A phenylalanine near the C terminus of the target, a DUF6966 domain-containing protein from Gammaproteobacteria, stood out in the binding site because it met all three helices of the starting 84-residue minibinder. All structures and effects on binding described here were computed rather than measured.

Target sequence: MSDKYSAYKLVLEELVLILREYNEENWFTYFSKSLELLENNKPQASISHSLRAYGGMCSFSDELYFTGAPPVEAQRGYELRELLWQQCKDSENFLKRIFEL

Starting binder: PSVAEQKAQLRIEFREEVDFRAALIRERFGGEDAERRVARAREIMGEVERKALAAVPSLSPEELARYFEELGAQYRGQFHALLQ

The predicted pose of the binder on its target:
């Protein structure tokens, strides 16, 4: 994996762990696929999969609660949500930028 | 990276992006309508790919970046129209 995706990978890994820790099962499953794609040397497919979560009804932007987590851990989860968005946008190729929807 | 390596990477990126956009179209439209729109998207992105690949041997990295922005501007309307 190139250095271009290192920050994206670190954020994604921490997010997947915190989603598992605090029983966000649907989002854990969803973003585990993003990590799988990244580990299979498909970084742009991983980024596309992650970006899809932020749009639409009941999106990752809307439906993330961390039920039962200490406030500091929930806050970290919300920070990772924002950081993942930033890393997707910083790491996307020119095609995504050109054809953005 | 060599010209060949640059082209190989571009082909990979185009294939992945086409597959991603086809999936979005199929989720949004369904059925034969979706497949007609996917076919049109493949035609548009195929034309962009051919032009991008043809430019790689002739342009510096800075010139390629500008050319790719121009290609995007040229085809963006056609691509967005198929999503209406």

That residue, target Phe99, shared a short helix with Phe94, Leu95 and Ile98. Each candidate was made from, and compared with, the baseline, meaning the best design so far. All mutations were in the binder.

## Candidate 1: Ala23Trp

Ala23Trp enlarged a first-helix residue that had no stable target contact. The candidate was far superior by the score and became the baseline. Trp23 lay against target Leu37, Ala45 and Arg52, probably burying surface beyond alanine's reach. Other contacts shifted too, with binder Glu13 engaging target Lys4 and Asn93.

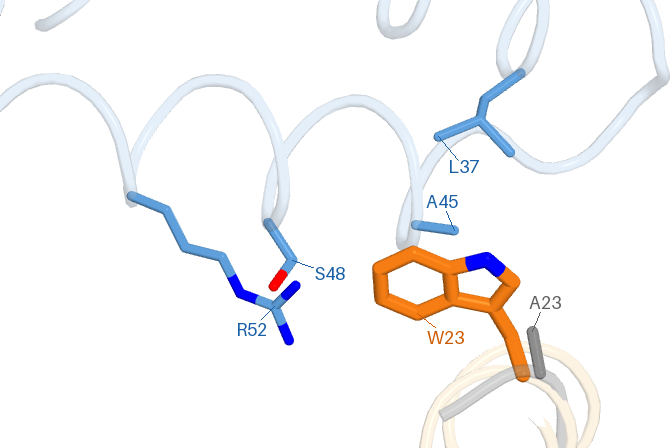
Ala23Trp with target Leu37, Ala45, Ser48 and Arg52, the old binder overlaid on the new pose (old side chain gray, new orange, target blue). Each close-up shows one of several predicted models, with close polar atoms joined by dashes; only those that persist from model to model count as bonds in the text.

## Candidate 2: Glu13Met

Glu13Met replaced a glutamate that formed a salt bridge with target Lys4, hydrogen-bonded to Asn93 and touched Phe94. The score was essentially unchanged, and the baseline stood. Methionine kept the backbone bond to Asn93 and the Phe94 contact, suggesting that the carboxylate was dispensable.

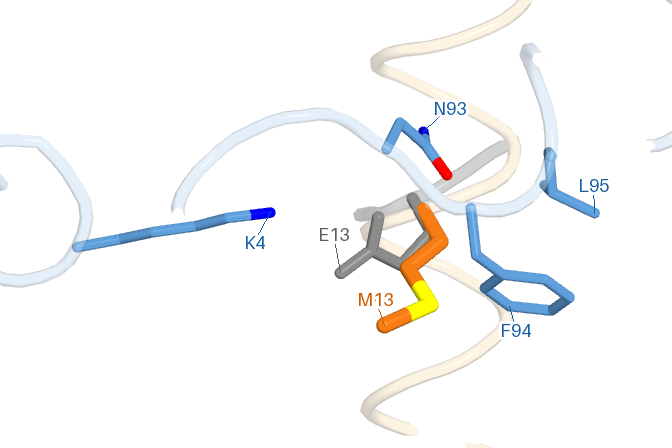
Glu13Met with target Lys4, Asn93, Phe94 and Leu95.

## Candidate 3: Glu13Leu

Glu13Leu put a branched hydrocarbon in place of the same glutamate. It scored level with the baseline and was not kept. Leucine retained the backbone bond and rested against target Asn93 and Phe94, again losing the salt bridge at no apparent cost.

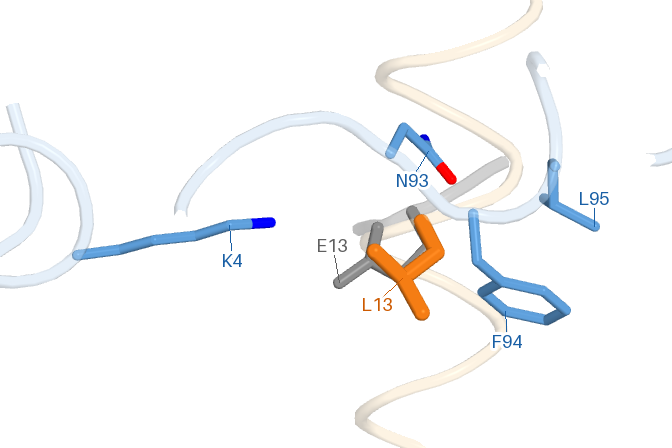
Glu13Leu with target Lys4, Asn93, Phe94 and Leu95.

## Candidate 4: Glu17Val, Phe68Ile, Phe79Val

Glu17Val altered a contact with target Asn93 and Leu95, Phe68Ile one with Phe94, Leu95 and Ile98, and Phe79Val one with Phe99. The result was comparable, leaving the baseline in place. Val17 met target Leu95 and Lys96, while Ile68 and Val79 only grazed the target. New contacts elsewhere may have compensated.

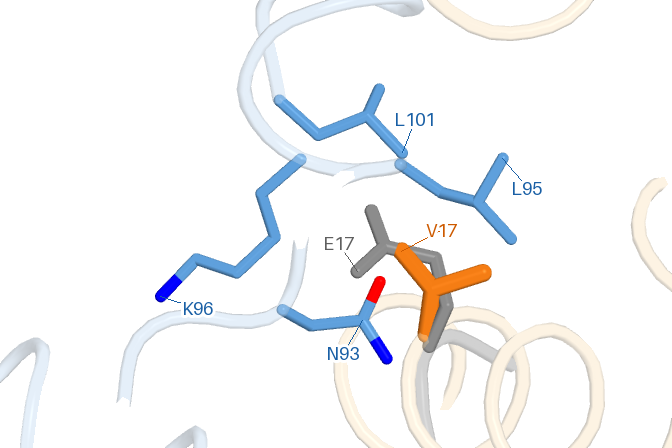
Glu17Val with target Asn93, Leu95, Lys96 and Leu101.

## Candidate 5: Arg21Trp

Arg21Trp exchanged an arginine lying against target Leu101. The score hardly moved, so arginine stayed. Tryptophan touched the same leucine, and its larger ring apparently found little more to cover.

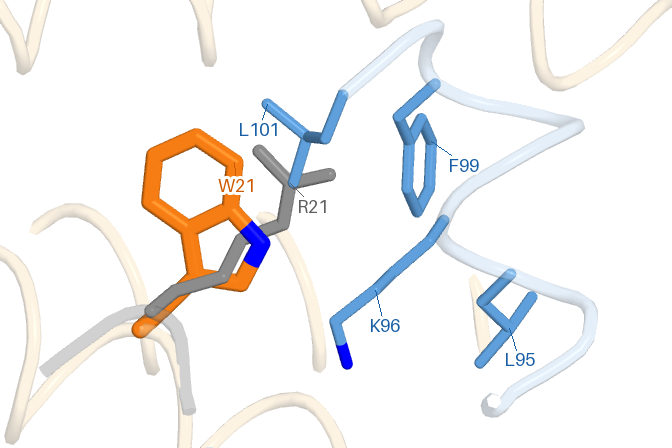
Arg21Trp with target Leu95, Lys96, Phe99 and Leu101.

## Candidate 6: Arg21Tyr, Leu24Trp, Glu69Trp

Arg21Tyr and Leu24Trp changed neighbours of target Leu101, while Glu69Trp replaced the salt-bridge partner of target Arg97. Inferior by the score, the combination was dropped. Tyr21 still met Leu101, Trp24 merely brushed target Arg52, and Trp69 lay against Arg97 and Ile98. Lost salt bridges to Arg97 and Arg52 may have contributed, though no mutation was isolated.

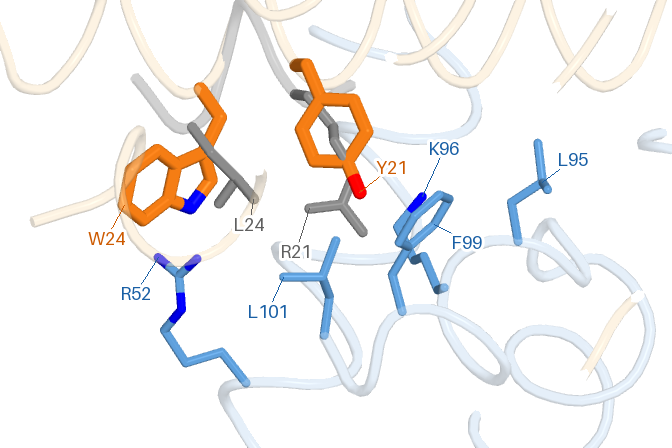
Arg21Tyr and Leu24Trp with target Arg52, Leu95, Lys96, Phe99 and Leu101.

## Candidate 7: Arg76Lys

Arg76Lys shortened a third-helix residue that hydrogen-bonded to the backbone of target Ile98, touched Phe99 and paired with Glu100. It proved inferior and was discarded. Lysine kept the salt bridge but lost the Ile98 and Phe99 contacts, suggesting that arginine's broad guanidinium group supplied more than charge.

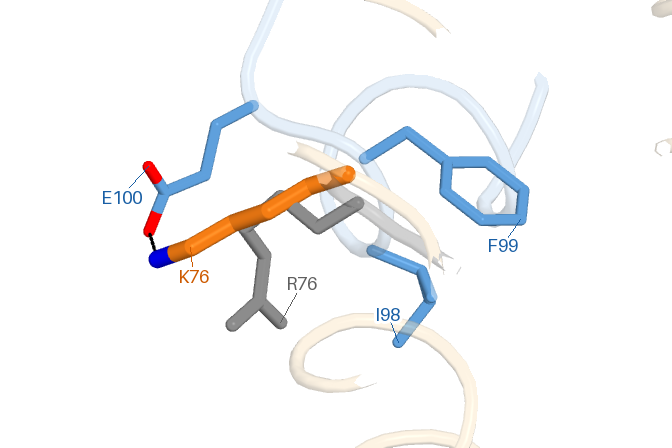
Arg76Lys with target Ile98, Phe99 and Glu100.

## Candidate 8: Phe14Trp, Glu16Thr, Phe79Asn

Phe14Trp, Glu16Thr and Phe79Asn changed residues contacting target Leu95, Tyr5 and Phe99, respectively. By the score this set was far inferior, and it was not retained. The binder adopted a different pose, with Trp14 against target Phe94 and Leu95, Thr16 scarcely reaching Arg52, and Asn79 lacking a stable partner. The rearrangement obscured individual effects.

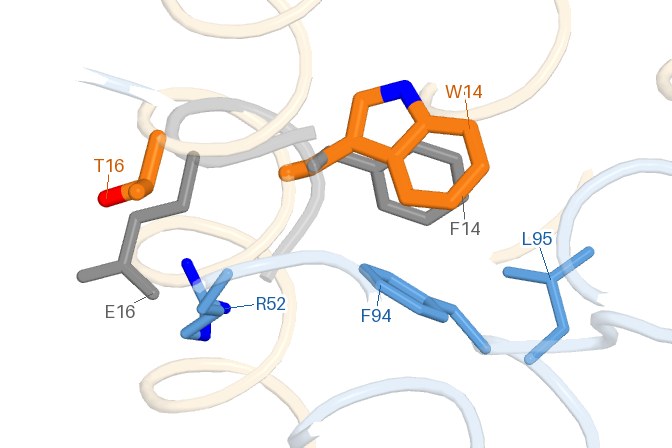
Glu16Thr and Phe14Trp with target Arg52, Phe94 and Leu95, the old binder overlaid on the new pose.

## Candidate 9: Glu13Phe

Glu13Phe placed an aromatic ring where glutamate met target Lys4, Asn93 and Phe94. The candidate was far inferior and was set aside. Its complex could not be modelled confidently. Since methionine and leucine were tolerated, rigid bulk seemed a likelier cause than lost charge.

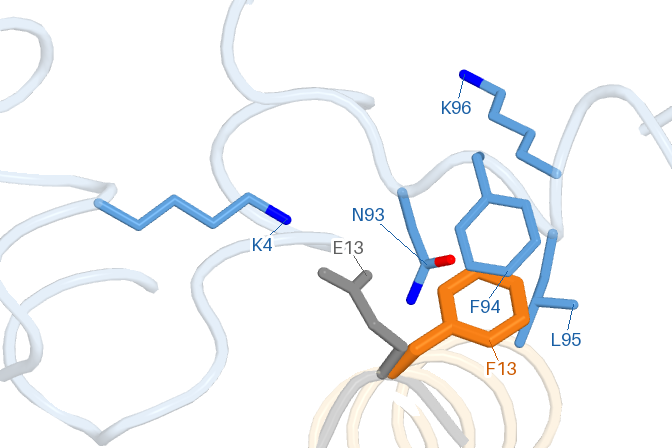
Glu13Phe overlaid on the earlier pose, with target Lys4, Asn93, Phe94, Leu95 and Lys96.

## Candidate 10: Glu17Phe

Glu17Phe replaced the glutamate beside target Asn93 and Leu95. It roughly matched the baseline, which was retained. The ring additionally reached target Lys96 and Phe99, so wider contact alone did not improve predicted binding.

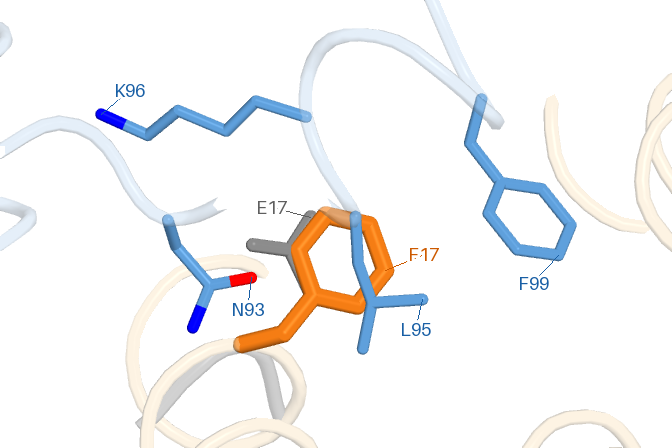
Glu17Phe with target Asn93, Leu95, Lys96 and Phe99.

## Candidate 11: Gly72Gln

Gly72Gln added a side chain where the third helix lightly touched target Ile98 and Phe99. The outcome was far inferior by the score, and glycine stayed. Gln72 contacted Ile98, but interactions with target Asn93 and Arg52 were lost elsewhere, as though the added bulk hindered close seating.

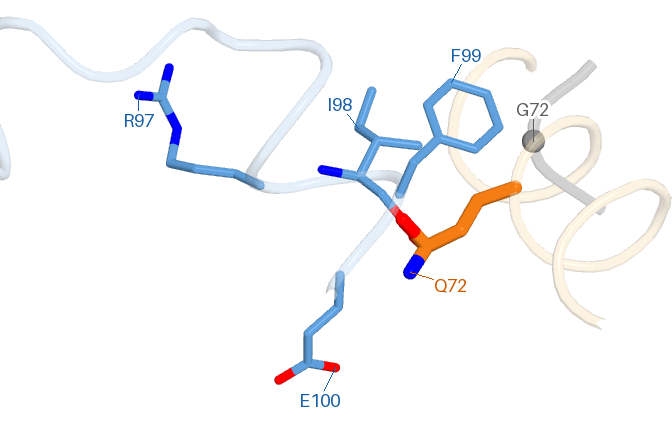
Gly72Gln with target Arg97, Ile98, Phe99 and Glu100.

## Candidate 12: Glu17His

Glu17His introduced an imidazole where glutamate touched target Asn93 and Leu95. Superior by the score, it became the baseline. His17 hydrogen-bonded to Asn93 and contacted target Leu95, Lys96 and Phe99, while binder Glu16 also gained a bond to Asn93. A compact, polar ring probably suited this mixed surface better than phenylalanine had.

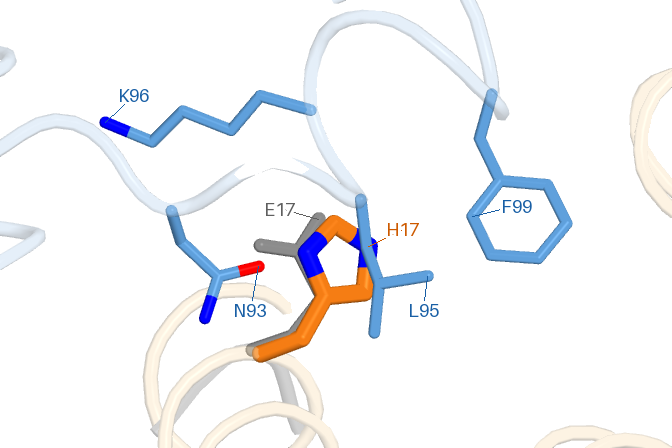
Glu17His with target Asn93, Leu95, Lys96 and Phe99.

## Candidate 13: Glu13Asp

Glu13Asp shortened the acid contacting target Lys4, Asn93 and Phe94. No clear difference resulted, and the baseline held. Aspartate lost the side-chain bonds but, like methionine and leucine, kept the backbone bond and Phe94 contact, which apparently sufficed.

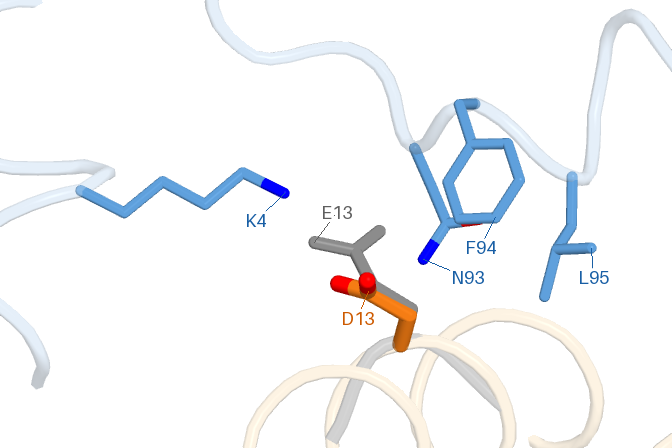
Glu13Asp with target Lys4, Asn93, Phe94 and Leu95.

## Candidate 14: Phe20Tyr, Arg21Ala, Trp23Asp

Phe20Tyr modified a ring touching target Gln44, Ala45, Ser48, Lys96 and Leu101; Arg21Ala trimmed another neighbour of Leu101; and Trp23Asp replaced the indole over Ala45 and Arg52. The candidate was inferior and went no further. Tyr20 hydrogen-bonded to Ser48, Ala21 lost contact, and Asp23 met target Lys42 instead. Given the first candidate, losing tryptophan was a plausible but unproven cause.

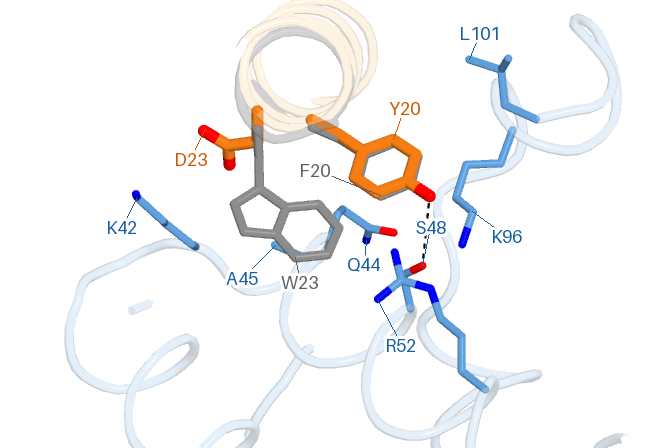
Phe20Tyr and Trp23Asp with target Lys42, Gln44, Ala45, Ser48, Arg52, Lys96 and Leu101.

## Candidate 15: Glu13Asp, Arg21Ile, Phe79Val

Glu13Asp, beside target Lys4, Asn93 and Phe94, was combined with Arg21Ile and Phe79Val, at contacts with Leu101 and Phe99. Together they were superior by the score, and all were carried forward. Asp13 behaved as before, Ile21 and Val79 kept their predecessors' partners, and binder Tyr75 reached Phe99. As Glu13Asp alone was neutral, the gain probably involved the other mutations, perhaps through a better hydrophobic fit.

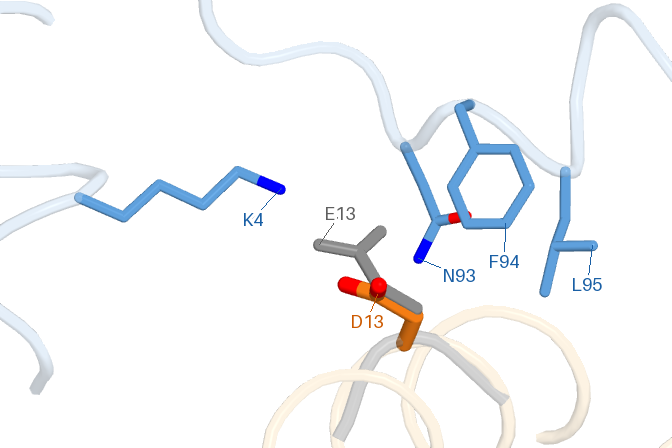
Glu13Asp with target Lys4, Asn93, Phe94 and Leu95.

## Candidate 16: Glu16Pro

Glu16Pro replaced a glutamate that paired with target Lys4 and hydrogen-bonded to Tyr5 and Asn93. The score placed it far inferior, and it was dropped. Proline only skimmed target Gln44 and Asn93. Besides removing the polar network, it may have distorted the first helix, having no amide hydrogen to donate.

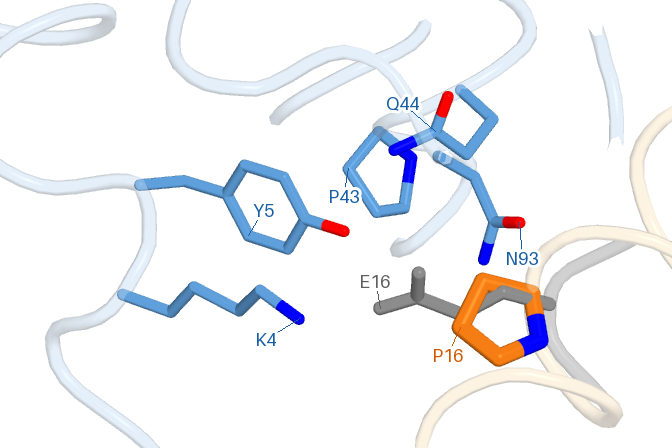
Glu16Pro with target Lys4, Tyr5, Pro43, Gln44 and Asn93.

## Candidate 17: Phe14Asp, Glu16Leu, Phe68Asp

Phe14Asp and Phe68Asp replaced rings covering target Leu95, Phe94 and Ile98, while Glu16Leu altered the same polar network. This candidate was far inferior, so the baseline remained. No reliable pose emerged. Burying carboxylates against hydrophobic residues is costly and may have compounded the loss of Glu16.

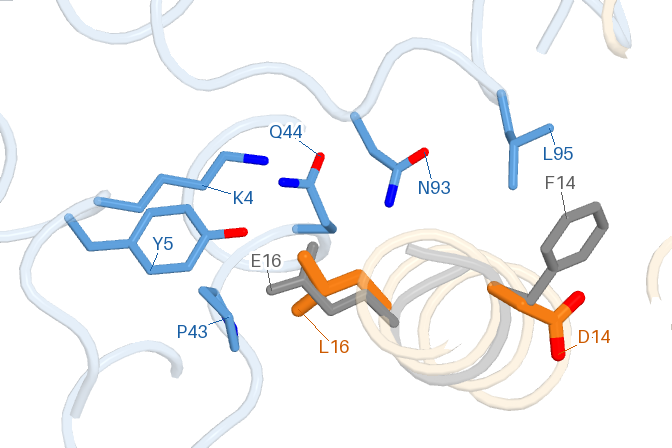
Glu16Leu and Phe14Asp overlaid on the earlier pose, with target Lys4, Tyr5, Pro43, Gln44, Asn93 and Leu95.

## Candidate 18: Leu10Phe

Leu10Phe enlarged a residue resting against target Phe94. It was about equal by the score and was not adopted. Phenylalanine met the same partner, suggesting that leucine already offered enough hydrophobic surface.

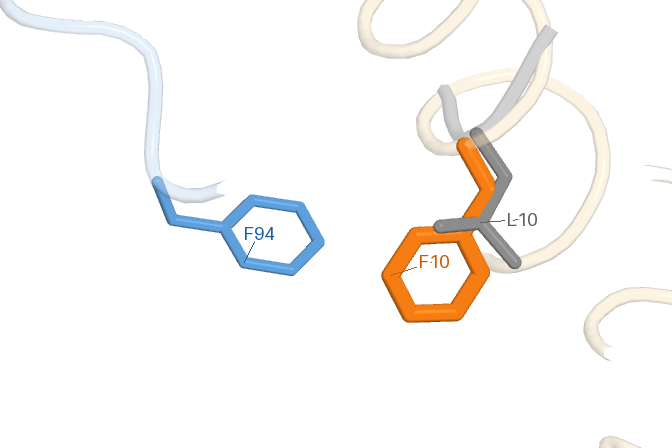
Leu10Phe with target Phe94.

## Candidate 19: His17Asp

His17Asp exchanged the ring against target Leu95 and Lys96 for a short acid. It was far inferior by the score, and histidine stayed. Asp17 hydrogen-bonded to target Asn93 and touched Leu95 but left Lys96, and binder Glu16 lost its salt bridge. A hydrogen bond apparently could not make up for the missing ring.

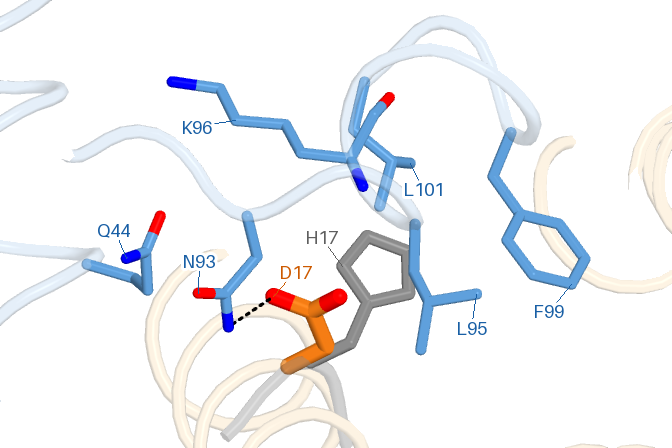
His17Asp with target Gln44, Asn93, Leu95, Lys96, Phe99 and Leu101.

## The resulting interface

Candidate 15 was the best design overall, far superior to the start by the score and with a confidently predicted interface. It carried Glu13Asp, Glu17His, Arg21Ile, Ala23Trp and Phe79Val.

Final binder: PSVAEQKAQLRIDFREHVDFIAWLIRERFGGEDAERRVARAREIMGEVERKALAAVPSLSPEELARYFEELGAQYRGQVHALLQ

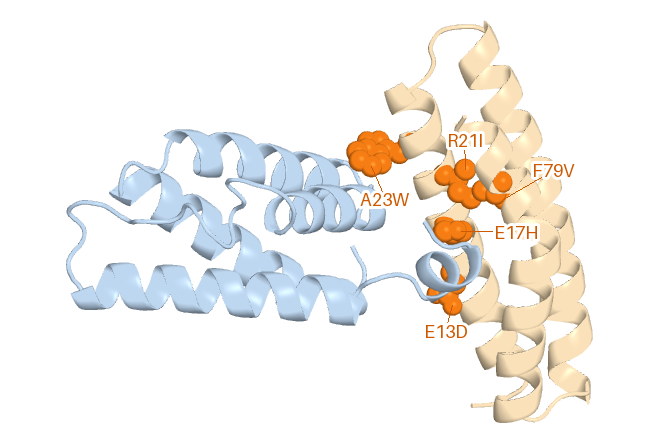
The final complex, with the target pale blue, the binder pale orange and side chains differing from the start as orange spheres.

The predictions favored a hydrophobic cradle for the target's C-terminal segment: binder Leu10, Phe14 and Phe68 around target Phe94, Leu95 and Ile98; binder Met45, Val48, Tyr75 and Val79 around Phe99; and binder Ile21 against Leu101. Single mutations most clearly supported a large aromatic at binder position 23, histidine at 17 and arginine at 76. Binder Glu16, Glu27 and Glu69 complemented target Lys4, Arg52 and Arg97, while positions 10 and 21 accepted alternative hydrophobic side chains.

The predictions disfavored phenylalanine at the otherwise tolerant position 13, proline at 16, aspartate at 17 and the bulk of glutamine at 72, as well as combinations that put acids in place of the aromatic residues at 14, 23 and 68.